Side-chain changes in a nanobody directed at a DUF2508 domain-containing protein

The target was a DUF2508 domain-containing protein from Paenibacillus, possibly represented here by a single domain. Its site was a helical surface that mixed aromatic, aliphatic and charged side chains.

Target sequence: MDALQWTDRLRQEIYEAHLEWENANRFFDYALGKDQIDYAIYAIITAEKRYDSLLRTAKRACKSWSEWRAVQ

Starting nanobody (VHH) sequence: EVQLVESGGGVVQPGGSLRLSCAASGFTISSHIMYWYRQAAGIERELIAAINRRGATYYVDSVKGRFTISRDNSENTMYLQMNSLRAEDTGLYYCATISPGGFLGGFGYWGQGTLVTVSS

Predicted starting complex, target first:
């Protein structure tokens, strides 16, 4: 996998992690009762951790972190 | 410009109470999910309370029954009433919200934090 394909794939995964976070927060808005609220909160926390992991991967893979931030 | 400003922190004895405020500008607080986080020295930031747009609430087990999250939509302000405070509640308290534009800065907008110190 060349560098352009790796960068595009990583960018797509970061975008998907953000969508998962948005979906988890939307689920929290519809949640009724303790079980659904707890589930929604854990989903939000999980999405945050995945995003943080992907950012660490991006920092290791990119020679210019500033360029990555400017694209987003 | 979206801003969140926390206030109401201070030094209090164990068993005491504090009410934290989170004043919002640049958006309507009732149209957003709102969060309280706290961070003790040397520990990762912890989500401790949340309120969704319909008023449903979440509390982490360590604060359940002692802390109450609420909103005053006419003042565009969220509150955290903290009762029966303990030494382990000491930390920097942040309010936060979800914003579509907050992706690069984490998951939304954050305040600067207000310090709560519980000591004898």
């Amino acid at each position: 996998m060349d560098a352009l394909q790796w960068t595009d794939r990583l960018r797509q995964e970061i975008y998907e992690a953000h969508l998962e976070w948005e979906n988890a927060n939307r689920f929290f808005d519809y949640a009724l009762g303790k079980d659904q609220i707890d589930y929604a909160i854990y989903a939000i926390i999980t999405a945050e951790k995945r995003y943080d992991s992907l950012l660490r991967t991006a920092k290791r893979a990119c020679k210019s972190w500033s360029e990555w931030r400017a694209v987003q | 410009e979206v801003q969140l400003v926390e206030s109401g922190g201070g030094v209090v004895q164990p068993g005491g109470s504090l009410r934290l405020s989170c004043a919002a500008s640049g958006f309507t607080i009732s149209s957003h999910i709102m969060y309280w986080y706290r961070q003790a020295a040397g520990i990762e930031r912890e989500l401790i309370a949340a309120i969704n747009r319909r008023g449903a609430t979440y509390y982490v087990d360590s604060v359940k029954g002692r802390f109450t999250i609420s909103r005053d939509n006419s003042e565009n302000t969220m509150y955290l009433q903290m009762n029966s405070l303990r030494a382990e509640d000491t930390g920097l308290y942040y309010c936060a919200t979800i914003s579509p534009g907050g992706f690069l800065g984490g998951f939304g907008y954050w305040g600067q934090g207000t310090l709560v110190t519980v000591s004898s």

All structures were computed, so every effect on binding is a prediction rather than a measurement. Residues were numbered sequentially along each chain, without an antibody numbering scheme.

Initially, the binder's CDR1 and CDR2 loops gathered around target Asn25, Phe28 and Asp29, while its framework met target Ile41 and Glu48. CDR3 lay against a patch that included target His18, Trp21 and Tyr51. Each design was made from, and compared with, the best so far, termed the incumbent.

1. Carrying S99G and G102R in CDR3, the binder was predicted to bind more strongly than the starting design. Neither original residue had a steady target contact. Gly99 now grazed target Trp21, and the Arg102 backbone hydrogen-bonded to target Tyr51. Nearby, binder Phe103 gained packing against target Arg11 and Val71, and binder Leu104 against target Trp68. The loop appeared to have settled more favorably, although neither change could be credited alone. Both were carried forward.

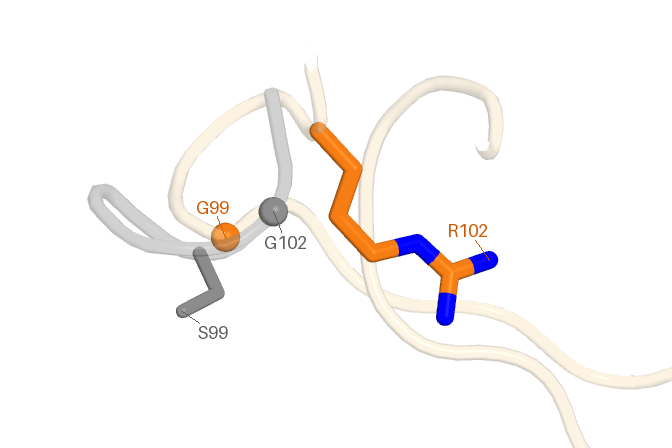
G102R and S99G, with no target residue close enough to draw; close-ups show old side chains gray, new ones orange and target residues blue. Throughout, dashed lines are the polar contacts of just the one model drawn; the text counts only contacts that most of the models share.

2. Upon F103Y and F107R in CDR3, the modelled complex formed less readily. Binder Phe107 had rested against target His18, Trp21, Glu48 and Tyr51, whereas arginine found no steady partner. Tyr103 exchanged the earlier contacts at its position for target His18, and the Arg102 hydrogen bond and Leu104 packing disappeared. The more polar pair probably suited this largely aromatic patch poorly.

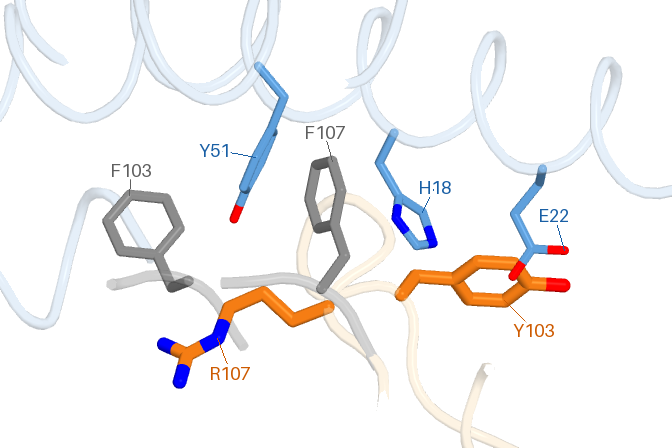
F103Y and F107R with target His18, Glu22 and Tyr51.

3. The predicted outcome of R54N in CDR2, with F103L and F107R, was a less stable complex. Asn54 lacked the hydrogen bonds that arginine had made to the backbone of target Asp29 and Ala31, and Leu103 only brushed target His18. In a shifted pose, Arg107 lay against target Tyr51 and formed a salt bridge with target Asp52. That ion pair apparently could not offset the losses, which again included the Arg102 and Leu104 contacts.

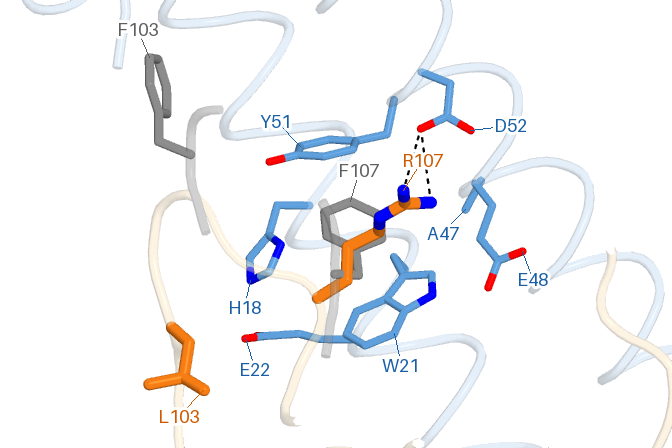
F107R and F103L with target His18, Trp21, Tyr51 and Asp52.

4. With I51V in CDR2 and F103L, predicted binding roughly matched that of the incumbent, which was retained. Either residue at binder position 51 merely grazed target Phe28. Leu103 preserved the backbone hydrogen bond to target Tyr51 and packed against target Ile14, Trp68 and Gln72. Binder Leu104 gained target Trp65, while binder Arg54 lost its bond to target Ala31. An aromatic ring thus seemed dispensable at position 103.

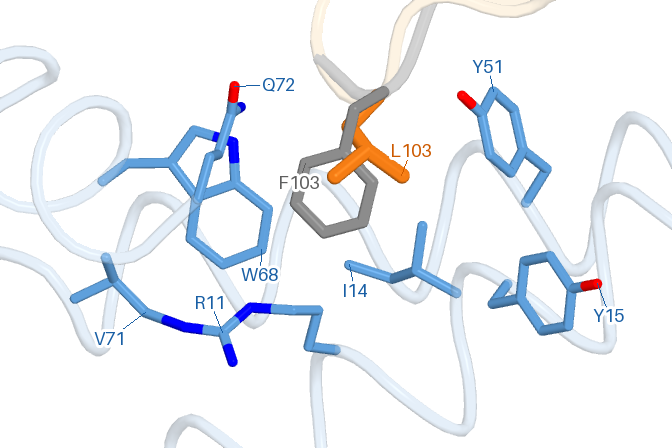
F103L with target Ile14, Tyr51, Trp68 and Gln72.

5. Upon Y58K in CDR2 and G101A in CDR3, the complex was predicted to form far less readily. Binder Tyr58 had covered target Ile41, and the Gly101 backbone had hydrogen-bonded to target His18. The new design could not be placed reliably. Lysine may have been a poor partner for an aliphatic surface, or alanine may have restricted the loop, but the two effects were not separated.

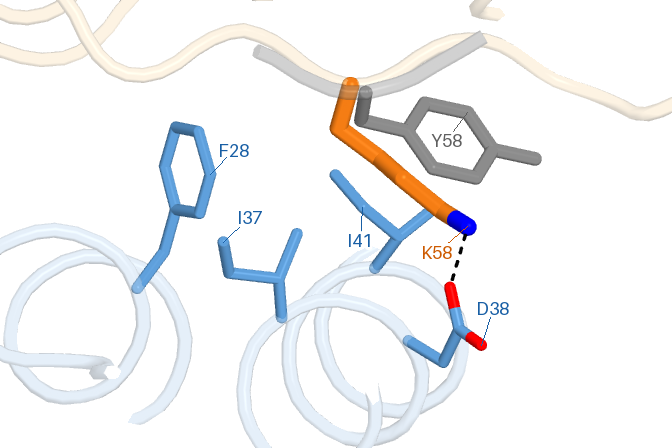
Y58K with target Phe28, Ile37, Asp38 and Ile41.

6. Together, A50D in CDR2 and I98M in CDR3 greatly destabilized the modelled complex. Binder Ala50 had sat against target Phe28, and Ile98 against target Trp21 and Asn25. No trustworthy pose emerged afterward. Burying a carboxylate against a phenyl ring would be costly, although replacing branched isoleucine with flexible methionine could also have contributed.

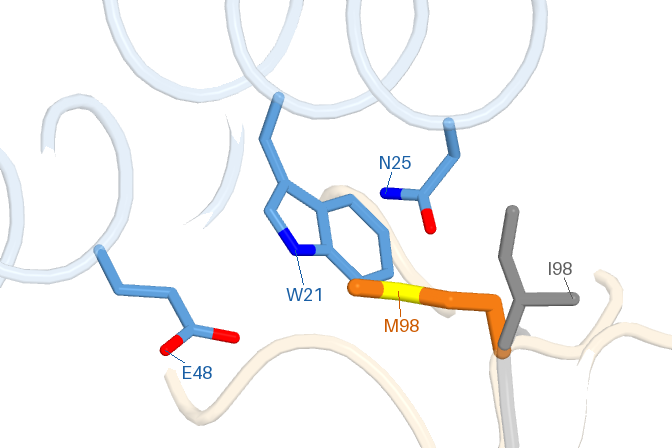
I98M, laid onto the earlier pose, with target Trp21, Asn25 and Glu48.

7. Carrying R54P alone, the binder had a stronger predicted interaction and became the incumbent. Arginine's hydrogen bonds to the backbone of target Asp29 and Ala31 gave way to a glancing contact with Asp29, and binder Phe103 lost its packing against target Val71. The contacts therefore did not explain the gain. Proline restricts backbone rotation and may have held CDR2 in a suitable shape.

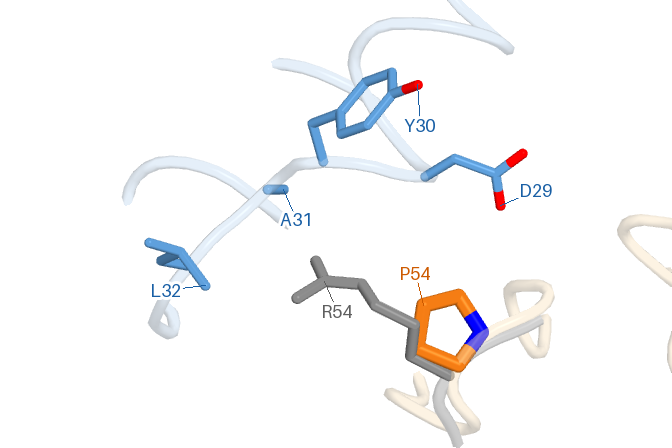
R54P with target Asp29, Tyr30, Ala31 and Leu32.

8. Upon P100L and F107G in CDR3, the computed complex formed far less readily. Leu100 brushed target His18, where proline had made no steady contact. Glycine at position 107, having no side chain, surrendered all the packing against target His18, Trp21, Glu48 and Tyr51. Removal of that ring was the likelier cause, though both changes could also have loosened the loop.

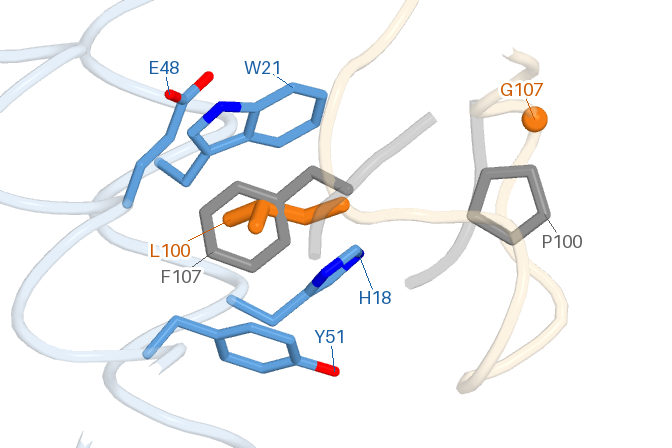
F107G and P100L with target His18, Trp21, Glu48 and Tyr51.

9. The expected outcome of F107Y and G108Y in CDR3 was a destabilized complex. Tyr108 packed against target Trp21 and Glu48 and hydrogen-bonded to the latter, whereas glycine had scarcely reached Trp21. Tyr107, however, kept only marginal contact with target His18 and Trp21. Either its hydroxyl or its bulky new neighbor may have displaced the ring from the seat that phenylalanine had occupied.

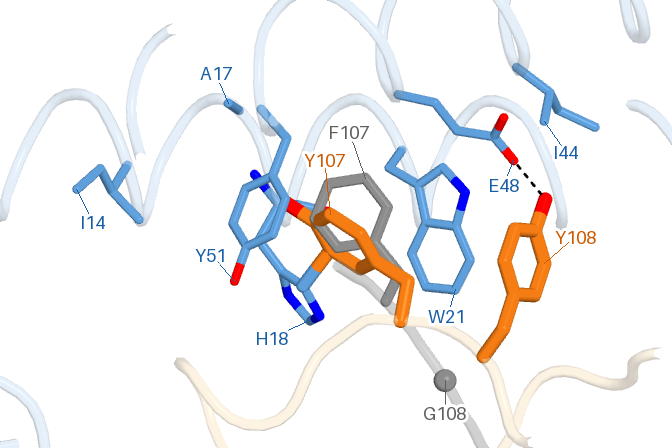
F107Y and G108Y with target His18, Trp21, Glu48 and Tyr51.

10. With G99S, F103Y and F107R, the binder was predicted to bind more weakly than the incumbent. Restoring Ser99 removed a light contact with target Trp21. Position 103, which in this incumbent leaned on target Trp68, now only skimmed target His18 and Glu22, and Arg107 hardly reached Trp21. The pose shifted, and a new backbone hydrogen bond from binder Gly106 to target His18 apparently failed to replace the aromatic packing.

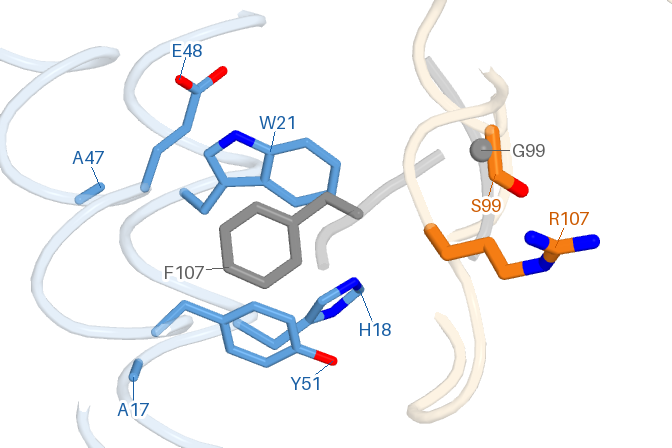
F107R and G99S with target His18, Trp21, Glu48 and Tyr51.

11. Upon N52S and R53Y in CDR2, with F103M, the modelled complex formed far less readily, and its pose was uncertain. Binder Asn52 had hydrogen-bonded to the backbone of target Phe28 and packed against Phe28 and Asp29. Binder Arg53 had held that aspartate through packing, a backbone hydrogen bond and a salt bridge, which neutral tyrosine cannot form. Disruption of this network plausibly mattered more than replacing Phe103 beside target Trp68.

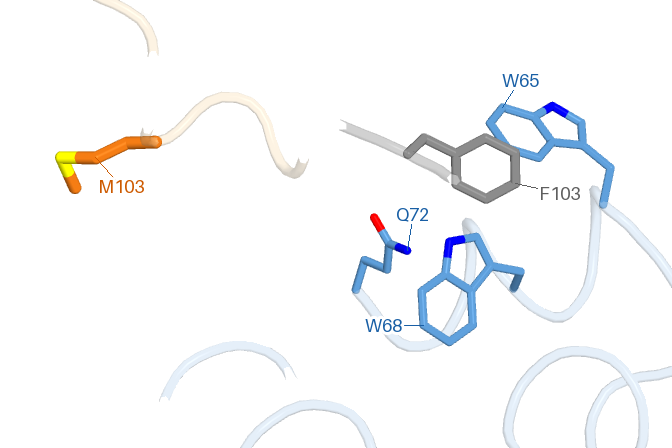
F103M, laid onto the earlier pose, with target Trp65, Trp68 and Gln72.

12. Combining I33Q in CDR1 with G99L and R102M destabilized the predicted complex. Gln33 kept isoleucine's packing against target Phe28 and Asp29, but met target Asn25 through a hydrogen bond to its backbone. Leu99 and Met102 lost faint contacts with target Trp21 and Tyr51, respectively. Binder Tyr35 gained packing against target Phe28 and Ile44, but binder Asn52 no longer packed against Asp29, and framework Glu44 approached the like-charged target Asp52. No single cause stood out.

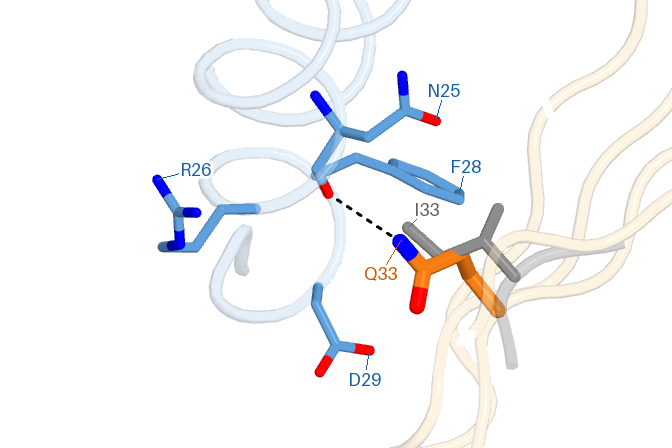
I33Q with target Asn25, Arg26, Phe28 and Asp29.

13. Carrying L104W and G108W in CDR3, the binder had a far weaker computed interaction. Both positions had been peripheral. Trp104 now packed against target Trp68 and Gln72, hydrogen-bonding to the latter, and Trp108 lay against target Trp21. Framework Arg45 also gained salt bridges to target Glu48 and Asp52. Binder Phe107, however, lost its packing against Glu48 and Tyr51, suggesting that the large rings added contacts at the expense of more valuable ones.

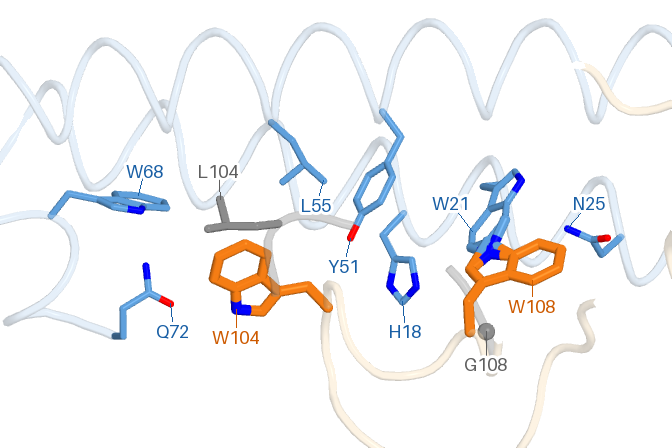
L104W and G108W with target Trp21, Tyr51, Trp68 and Gln72.

14. Upon T57I in CDR2, with R102V and F103G, the complex was predicted to form more readily, and all three changes were kept. Position 57 grazed target Ile37 as before. Val102 packed against target His18 and Tyr51, where arginine had only skimmed Tyr51. Gly103 gave up target Trp68 but made a backbone hydrogen bond to Tyr51, and binder Phe107 gained target Ala17. Smaller residues may have let the loop fit closer, although no change was tested separately.

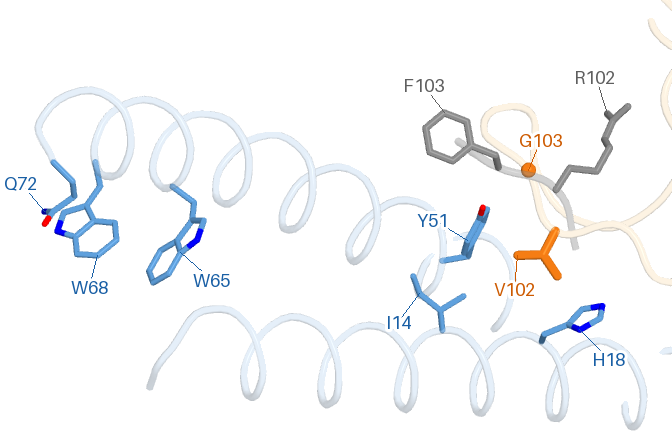
F103G and R102V with target His18, Tyr51 and Trp68.

15. The predicted outcome of N52H, I98L and L104Y was a greatly destabilized complex, for which no dependable pose was found. Binder Leu104 had only lightly touched target Tyr51 and Leu55. By contrast, Asn52 had engaged target Phe28 and Asp29, and Ile98 had packed against target Trp21 and Asn25. These two positions were therefore the likelier sources of the loss.

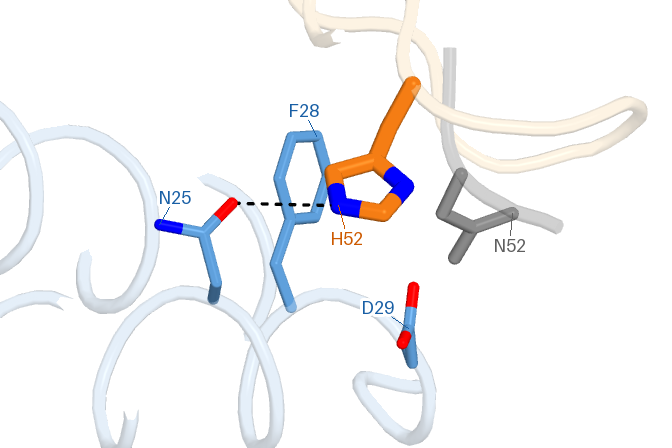
N52H with target Asn25, Phe28 and Asp29.

16. With P54R, L104P and F107Y, the binder was expected to bind far more weakly. Arg54 regained its bond to the backbone of target Asp29 and packed against target Tyr30. In a shifted pose, the formerly peripheral position 104 met target His18, Trp21 and Tyr51, while Tyr107 retained only Trp21. Binder Val102 lost its packing, and binder Tyr58 lost target Ile37. Proline seemed to have taken over part of the aromatic patch without compensating for these losses.

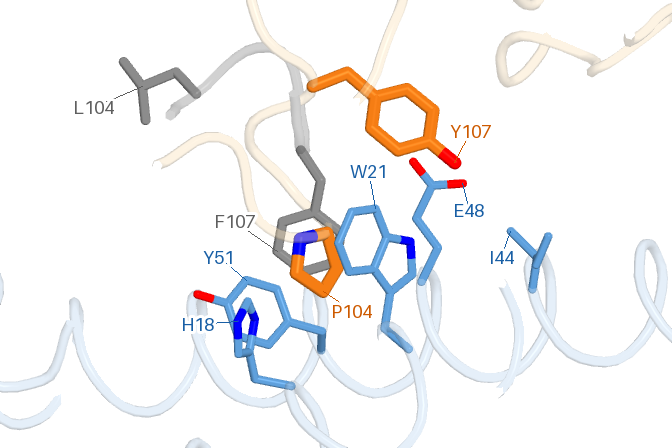
F107Y and L104P with target His18, Trp21, Glu48 and Tyr51.

17. Upon N52H alone, the modelled complex formed far less readily. Asparagine had supplied a hydrogen bond to the backbone of target Phe28 while fitting against Phe28 and Asp29; with histidine, the binder could not be positioned reliably. The larger ring probably could not reproduce the amide's geometry. This change was sufficient to account for the loss in design 15, leaving the effects of its companions there unresolved.

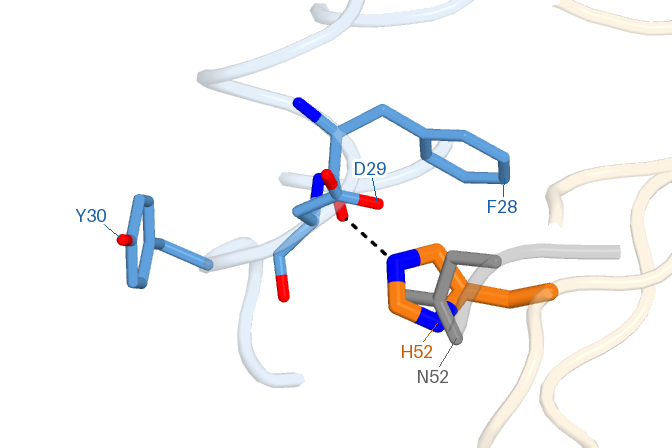
N52H with target Phe28, Asp29 and Tyr30.

18. Together, I33Y in CDR1 and A56D in CDR2 greatly destabilized the computed complex. Tyr33 hydrogen-bonded to the backbone of target Asn25 and still packed against Asn25 and Asp29, but lost isoleucine's contact with target Phe28. Asp56 pressed against target Ile37, which alanine had only brushed, while binder Tyr58 lost that contact. Reduced packing on Phe28 and a charge beside a hydrophobic residue were both plausible causes.

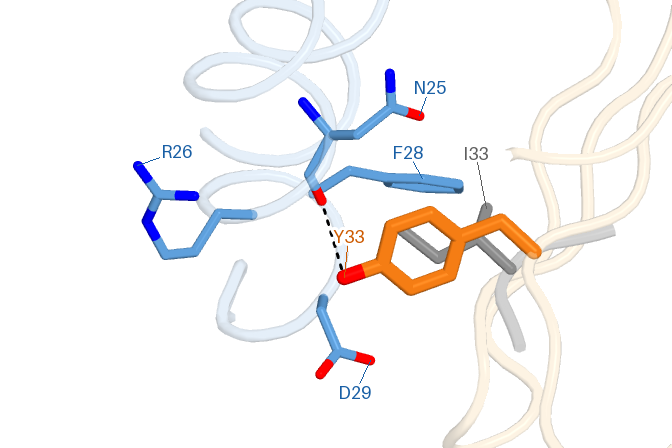
I33Y with target Asn25, Arg26, Phe28 and Asp29.

Design 14 was the best overall, differing from the start by R54P, T57I, S99G, G102V and F103G. Its predicted binding was far better than that of the starting nanobody, and its interface was modelled with moderate confidence.

Final sequence: EVQLVESGGGVVQPGGSLRLSCAASGFTISSHIMYWYRQAAGIERELIAAINRPGAIYYVDSVKGRFTISRDNSENTMYLQMNSLRAEDTGLYYCATIGPGVGLGGFGYWGQGTLVTVSS

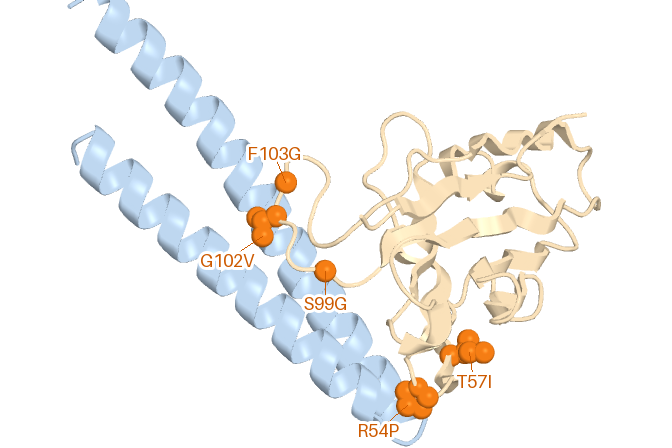
The final complex, with the target pale blue, the binder pale orange and side chains differing from the start as orange spheres.

The predictions favored a binder that held two regions of the target. Around target Phe28 and Asp29, they favored a compact amide at binder position 52, a positive charge at 53 and nonpolar side chains at 33 and 50, with proline at 54. At target His18, Trp21 and Tyr51, they favored Phe107, supported by aliphatic Ile98 and Val102 in a loop with glycines at 99 and 103. Elsewhere, binder Leu47 and Tyr58 covered target isoleucines, binder Tyr35 and Tyr37 supplied hydrogen bonds, and binder Glu44 paired with target Lys49 and Arg56.

The predictions disfavored histidine at binder position 52, and designs that replaced Phe107, put a large ring at 108, or introduced charge at 50, 56 or 58 beside hydrophobic target surface. Only R54P and N52H were tested singly, so the other preferences remained inferences. In general, the models favored preserving the fit of Asn52 and Phe107 over adding contacts around them.